Interviewer: The target is cell division protein ZapA from Calditrichota, with this sequence: MAPGHIKVNIFGSEYSLIGDEDDASVKQIAEYVDKKMREIDRSTNISSISRIAILTALNIAEELYQERQYRERLLEQLNEEARKMNHKISELLEE

The starting minibinder is: MSAREEARRKAYEAHANGASPTEIFEAFLKSAQEANGGDAEVSDETFEFGVELWFEVFERMAKNQ

In silico complex, binder last:
Amino acid sequence: MAPGHIKVNIFGSEYSLIGDEDDASVKQIAEYVDKKMREIDRSTNISSISRIAILTALNIAEELYQERQYRERLLEQLNEEARKMNHKISELLEE
Amino acid sequence: MSAREEARRKAYEAHANGASPTEIFEAFLKSAQEANGGDAEVSDETFEFGVELWFEVFERMAKNQ
């Protein structure tokens, strides 16, 4: 796959990246960060881009922590249900 | 009660009512700016306290799972 140019906009700045033009993931994360920064800009009266970036980073870290906790709880639930199924199958079989 | 102690109290109360660490940080900054007449960005010390507040509320959130 030949390298191409991907253009993304994050909080008013445009970046021209070299990468796979068909890979939507780079544009998705750029849009996500841009949206977060704009939301914080609208909800606060902060003029410093470094302060907006710090608060955006904290918000993203908070979301990441919550997603990791949710994933861990879901895996625990699935493992418990799998153990219950294995036990029931064992009861139905001889031995 | 100092201004920082009152801000912590309000933050913990808001968290008990469902506010996230980030929502609390944003509300703190808005309140601090309003106390200063509304147009000036908060001082570095005030912003840094907001970061501390965020981590304090985050720790409570994490302990509650």

All structures and binding effects discussed here are computed predictions, not laboratory measurements.

The first mutant changes the binder's Tyr12 to Phe and Glu41 to Asp. What happens?

Designer: Predicted binding is essentially unchanged, so the starting design remains the reference, the best design so far. Position 12 makes no steady contact with the target either way. Glu41, in a binder loop, packs against target Ile46, Ser47 and Arg51, forms a salt bridge with that arginine and hydrogen bonds to the serine. The shorter Asp keeps only the hydrogen bonds, which suggests that this salt bridge is dispensable.

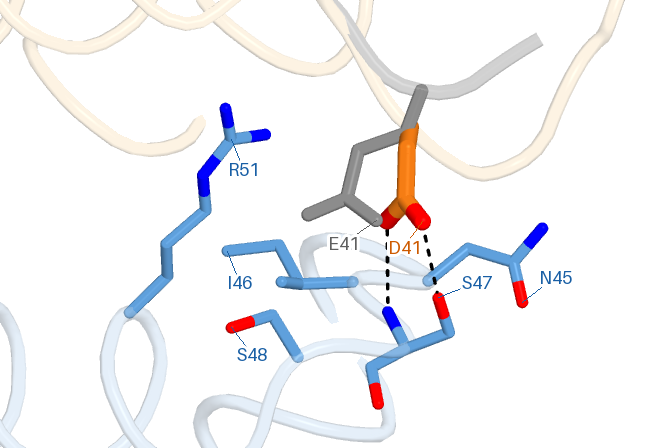
Binder Glu41 to Asp, with the old side chain gray, the new one orange, and target residues including Ser47 and Arg51 blue. These views use one predicted model apiece and draw its polar contacts as dashes; some don't hold up in repeat predictions, and the text doesn't count them.

Interviewer: What about Glu41 to Arg, with Ala62 to Ser?

Designer: Predicted affinity is lower. Binder Arg41 only grazes target Ser47, giving up the hydrogen bonds that Asp retains, and its positive charge may be unwelcome near target Arg51. In the binder's third helix, Ser62 rests against target Tyr65 as Ala does, so position 41 is the likelier cause.

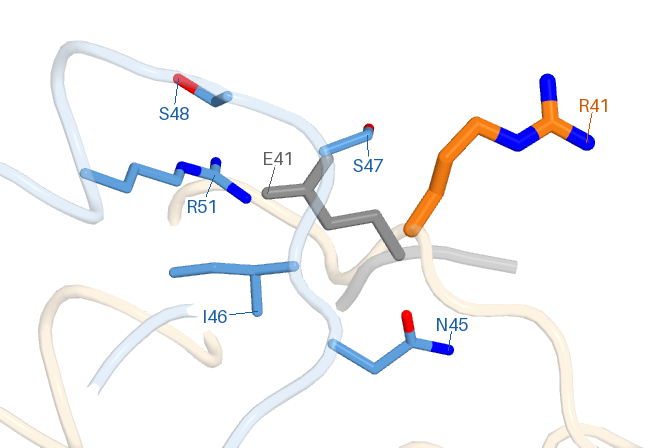
Binder Glu41 to Arg, beside target Ile46, Ser47 and Arg51.

Interviewer: How does the binder fare with Ser43 to Asp and Trp54 to Asn?

Designer: Predicted binding is reduced. Trp54, in the third helix, lays its broad ring against target Leu58 and Glu62. Asn trades that packing for a hydrogen bond to Glu62. Binder Phe58 gains contact with the same glutamate, while binder Thr22 loses its backbone bond to it. The binder's loop position 43 only brushes target Arg51 before and after, so I suspect the missing ring.

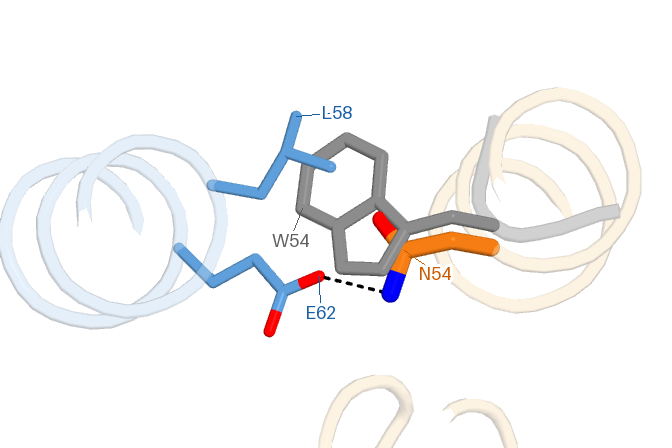
Binder Trp54 to Asn, with target Leu58 and Glu62.

Interviewer: And Phe25 to His together with Phe58 to Tyr?

Designer: That pair is predicted to diminish binding. Phe25, in the binder's second helix, covers target Leu55 and Leu58, whereas His reaches only Leu55. Binder Tyr58 still meets target Tyr65, and several other packing contacts shift. A polar ring plausibly suits the leucines less well, though the two changes cannot be separated.

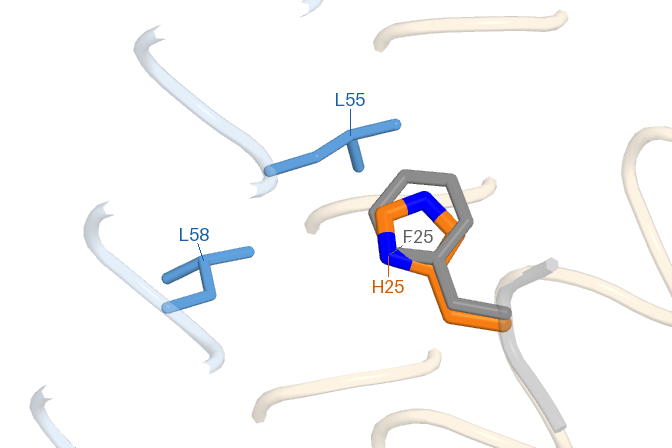
Binder Phe25 to His, next to target Leu55 and Leu58.

Interviewer: What do Thr22 to Gln and Gly38 to Asn do?

Designer: Predicted affinity decreases. Thr22, early in the binder's second helix, touches target Asn59 and hydrogen bonds to target Glu62 through both backbone and side chain. Gln keeps the Asn59 contact but loses the bonding, which may explain the decline. Binder Glu41 and Trp54 also lose some packing. Loop position 38 has no lasting target contact in either form.

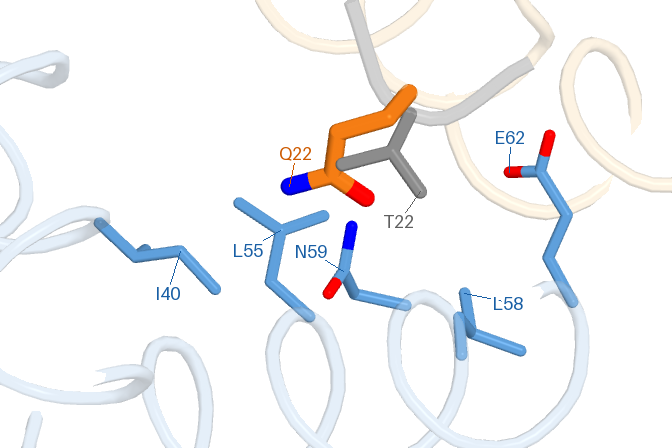
Binder Thr22 to Gln, among target residues including Asn59 and Glu62.

Interviewer: What about Glu26 to Ile and Lys30 to Asn?

Designer: Predicted affinity is higher, and this mutant becomes the reference, with both changes carried forward. Both sit in the second helix. Glu26 hydrogen bonds to target Ser43 and touches target Thr44, while Ile packs against both. Lys30 has no steady partner on the target, but Asn bonds to the backbone of target Ser43. The pair may work by replacing a charge that is costly to bury with nonpolar packing, while supplying a hydrogen bond one turn along the helix. Neither change can take the credit alone.

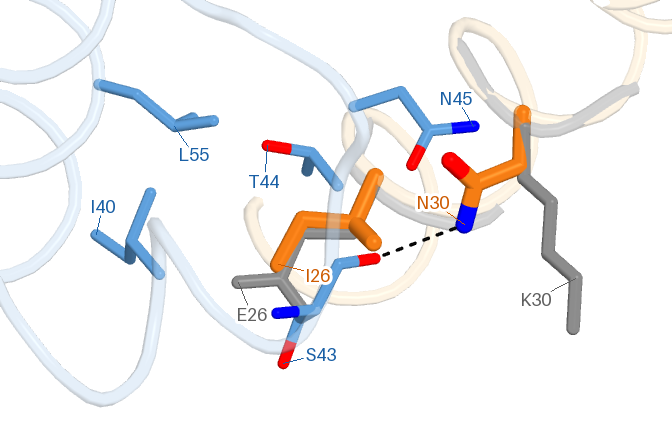
Binder Glu26 to Ile and Lys30 to Asn, near target Ser43, Thr44 and Asn45.

Interviewer: On that reference, what follows from Gly38 to Ser and Phe47 to Arg?

Designer: Predicted binding is greatly reduced. In the reference, Phe47 of the third helix lies against target Arg51 and Ile54, while binder Gly38 has no steady contact. The mutant cannot be placed reliably on the target, so its contacts are unknown. My inference is that Arg removes a hydrophobic anchor and brings like charges together.

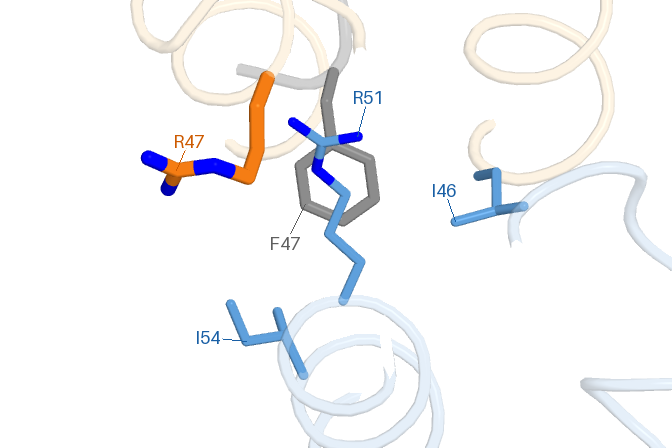
Binder Phe47 to Arg, with target Ile46, Arg51 and Ile54.

Interviewer: And Phe47 to Met with Trp54 to Val?

Designer: Predicted affinity decreases sharply, and no trustworthy bound arrangement emerges. The mutant removes one ring from target Arg51 and Ile54 and another from target Leu58 and Glu62. Both replacements are hydrophobic, so size and shape probably matter at one or both sites.

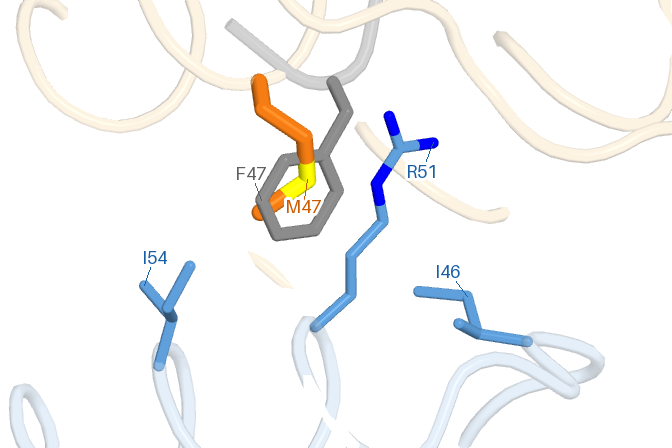
Binder Phe47 to Met, alongside target Ile46, Arg51 and Ile54.

Interviewer: How about Thr22 to Tyr and Gln65 to His?

Designer: Predicted affinity is lower. Binder Tyr22 reaches target Ile40 as well as Asn59 and keeps the backbone bond to target Glu62, but the side-chain bond is gone. Binder Ile26 also loses touch with target Ser43. The binder's terminal residue 65 only skims the target either way. Extra packing, here and elsewhere, seems not to compensate for threonine's well-placed hydroxyl.

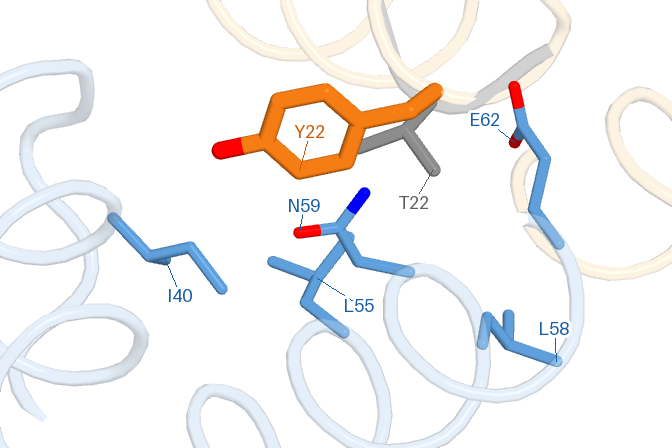
Binder Thr22 to Tyr, near target Ile40, Asn59 and Glu62.

Interviewer: What is the effect of Trp54 to Met and Ala62 to Met?

Designer: They are predicted to diminish binding substantially. Binder Met54 retains target Leu58 but loses target Glu62, which binder Phe58 now touches. Binder Met62 meets target Tyr65, as Ala does. A flexible chain may be a poor substitute for the flat indole, or position 62 may dislike bulk, but the contacts do not explain so large a drop.

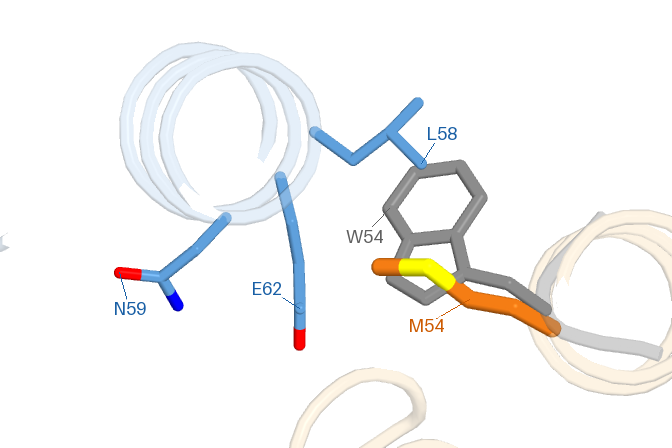
Binder Trp54 to Met, with target Leu58, Asn59 and Glu62.

Interviewer: What about Phe47 to Lys with Gln65 to Leu?

Designer: Predicted affinity is far lower, with no dependable placement of the binder. In the reference, binder Gln65 merely grazes the target around Tyr65 and Gln69. The likelier cause is exchanging the Phe47 ring for a positive charge beside target Arg51.

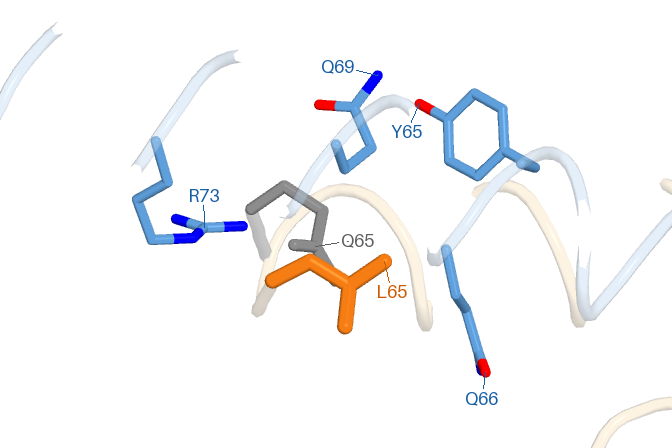
Binder Gln65 to Leu, with target Tyr65, Gln66, Gln69 and Arg73.

Interviewer: And Pro21 to Val plus Leu29 to Phe?

Designer: Predicted binding is markedly reduced. Both second-helix positions keep their partners: Val21 touches target Glu62, even adding a backbone hydrogen bond, and Phe29 touches target Ile46. The losses lie elsewhere, between binder Glu41 and target Ile46, binder Ser43 and target Arg51, and binder Met61 and target Gln66. The larger ring or the loss of proline's rigidity may alter how the binder sits.

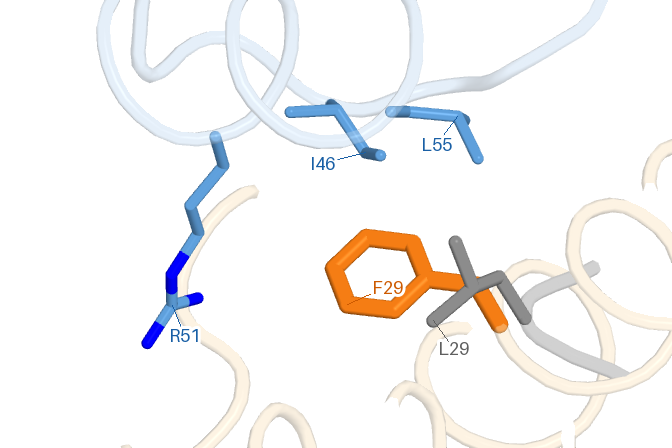
Binder Leu29 to Phe, beside target Ile46, Arg51 and Leu55.

Interviewer: How does Glu41 to Asp fare alongside Glu48 to Ala?

Designer: Predicted affinity is about the same, so neither change is kept. Binder Asp41 again gives up the salt bridge to target Arg51 while preserving the hydrogen bonds to target Ser47, apparently the more useful interaction. Binder position 48, in the third helix, has no steady target contact with either side chain.

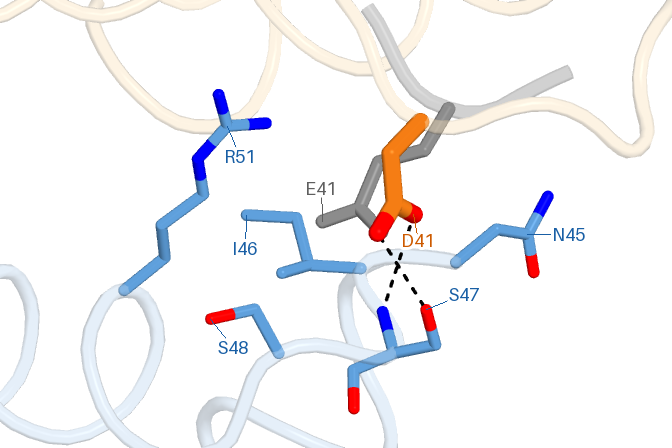
Binder Glu41 to Asp, near target Ser47, Ser48 and Arg51.

Interviewer: What happens with Ile26 to Gln and Met61 to Tyr?

Designer: Predicted affinity decreases steeply. Binder Gln26 touches target Thr44 but no longer target Ser43, while Tyr61, in the third helix, keeps methionine's contact with target Gln66. This fits a preference for a nonpolar residue at 26, although so modest a contact loss leaves the size of the effect unexplained, and the tyrosine may contribute.

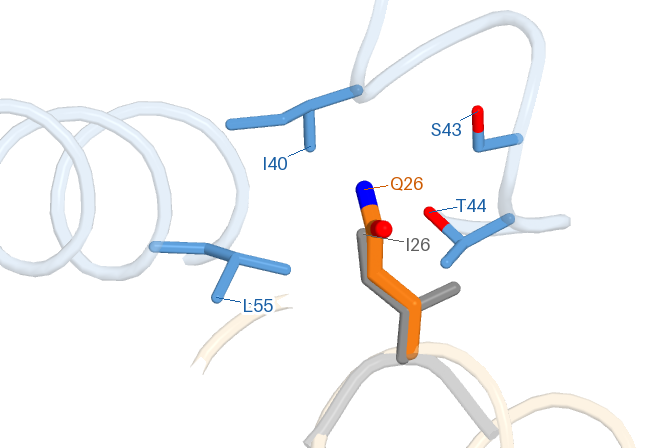
Binder Ile26 to Gln, with target residues including Ser43 and Thr44.

Interviewer: And Val42 to Ile with Phe47 to Val?

Designer: Predicted binding is severely reduced, and the modelled complex is too uncertain to read. Val42, in the binder's loop, bonds to target Arg51 through its backbone, which Ile could in principle also do. I therefore suspect position 47, where a small branched side chain may fail to span target Arg51 and Ile54.

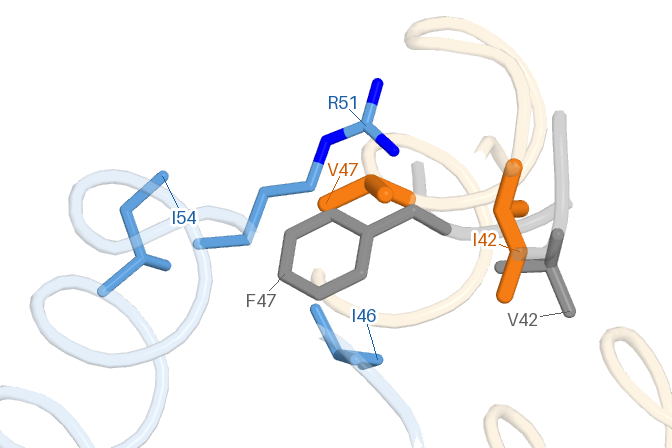
Binder Phe47 to Val and Val42 to Ile, with target Ile46, Arg51 and Ile54.

Interviewer: What about Ser2 to Pro combined with Glu41 to Asp?

Designer: Predicted binding is effectively unchanged, and the reference stands. Position 2, near the binder's amino terminus, has no lasting target contact before or after. Asp41 holds its hydrogen bonds to target Ser47 without the packing or salt bridge, again suggesting that either acidic residue serves.

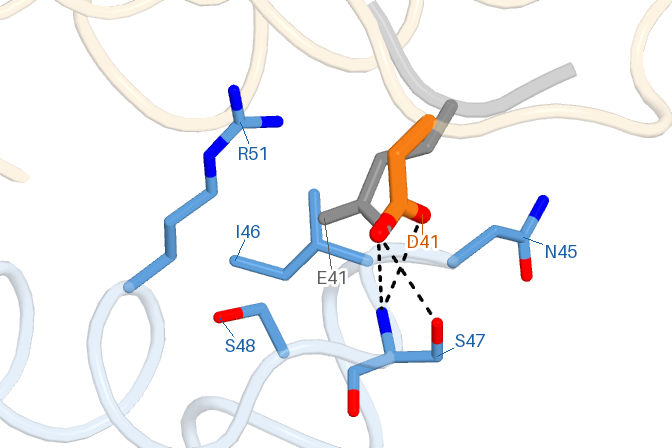
Binder Glu41 to Asp, alongside target Ile46, Ser47 and Arg51.

Interviewer: What do Thr22 to Phe and Phe47 to Tyr give?

Designer: Predicted affinity is much lower. Binder Phe22 gains target Ile40 but lacks the side-chain bond to target Glu62. Binder Tyr47 still lies against target Arg51 and adds a bond to its backbone, yet meets target Leu55 instead of Ile54. Despite other new contacts, binder Ile26 loses target Ser43 and binder Phe55 loses target Leu58. Either change could be responsible, and the added hydrogen bonds do not appear to offset the disturbed fit.

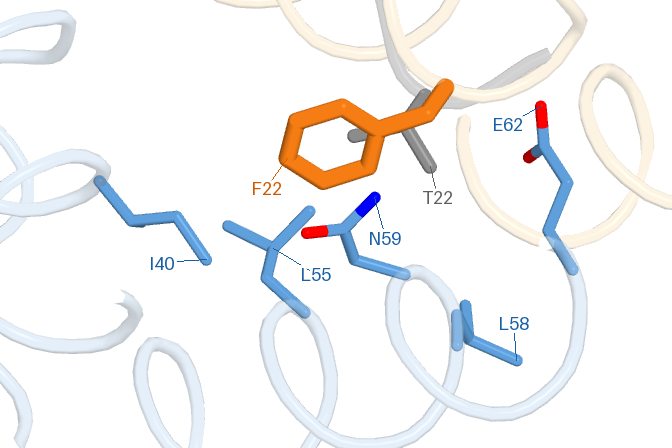
Binder Thr22 to Phe, near target Ile40, Asn59 and Glu62.

Interviewer: How about Phe25 to Met and Gln33 to Tyr?

Designer: This pair is predicted to boost binding, and both second-helix changes enter the reference. Met25 touches target Leu55 and Leu58, as Phe does and His does not, and Tyr33 keeps glutamine's contact with target Asn45. New hydrogen bonds appear elsewhere, from binder Asn30 to target Asn45 and from binder Glu41 to the backbone of target Ser48. The flexible Met or the broad Tyr may let the binder settle against this target loop, but their shares are unresolved.

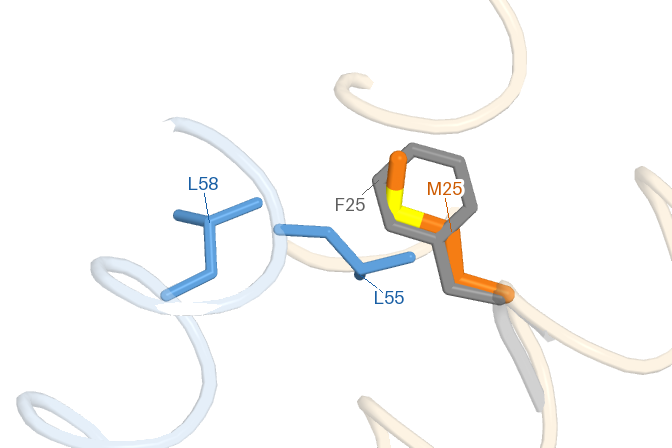
Binder Phe25 to Met, next to target Leu55 and Leu58.

Interviewer: And His15 to Leu with Ala40 to Glu?

Designer: Predicted affinity stays roughly level, so the reference is retained. Position 15 is in the binder's first helix and position 40 in a loop. Neither engages the target steadily before or after, which probably explains the indifference.

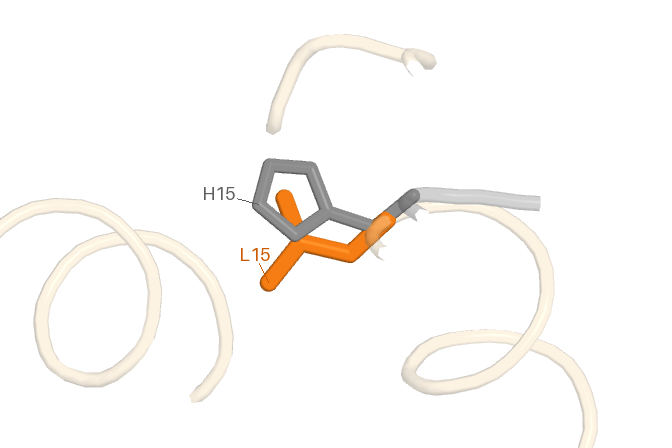
Binder His15 to Leu, with no target residue close enough to be drawn.

Interviewer: Which design is best overall?

Designer: The one carrying Phe25 to Met, Glu26 to Ile, Lys30 to Asn and Gln33 to Tyr. Its predicted affinity is far higher than that of the starting design, and its interface is modelled with confidence.

Its sequence is: MSAREEARRKAYEAHANGASPTEIMIAFLNSAYEANGGDAEVSDETFEFGVELWFEVFERMAKNQ

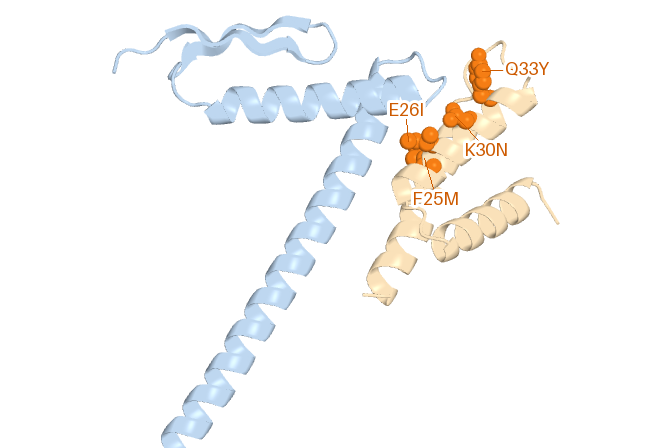
The whole final complex, with the target pale blue, the binder pale orange and side chains that differ from the start as orange spheres.

Interviewer: What does this target want from a binder?

Designer: The predictions favor hydrophobic packing along the target's helical surface and hydrogen bonds to the adjoining loop, although every mutant pairs two changes, so preferences at single positions are inferences. For packing, they favor binder Phe47 against target Arg51 and Ile54, Trp54 against target Leu58 and Glu62, and a nonpolar residue such as Met25 across target Leu55 and Leu58. Beside these, the small Thr22 offers its hydroxyl to target Glu62.

Around the loop, they favor binder Ile26 against target Ser43 and Thr44, Asn30 bonding to target Ser43 and Asn45, Tyr33 against that asparagine, and Glu or Asp at 41 bonding to target Ser47.

They argue against positive charge near target Arg51, replacing binder Phe47 even with Tyr, shrinking Trp54, enlarging Thr22, and polar side chains at binder positions 25 and 26. An added contact tends to be a poor trade when it costs one of these interactions.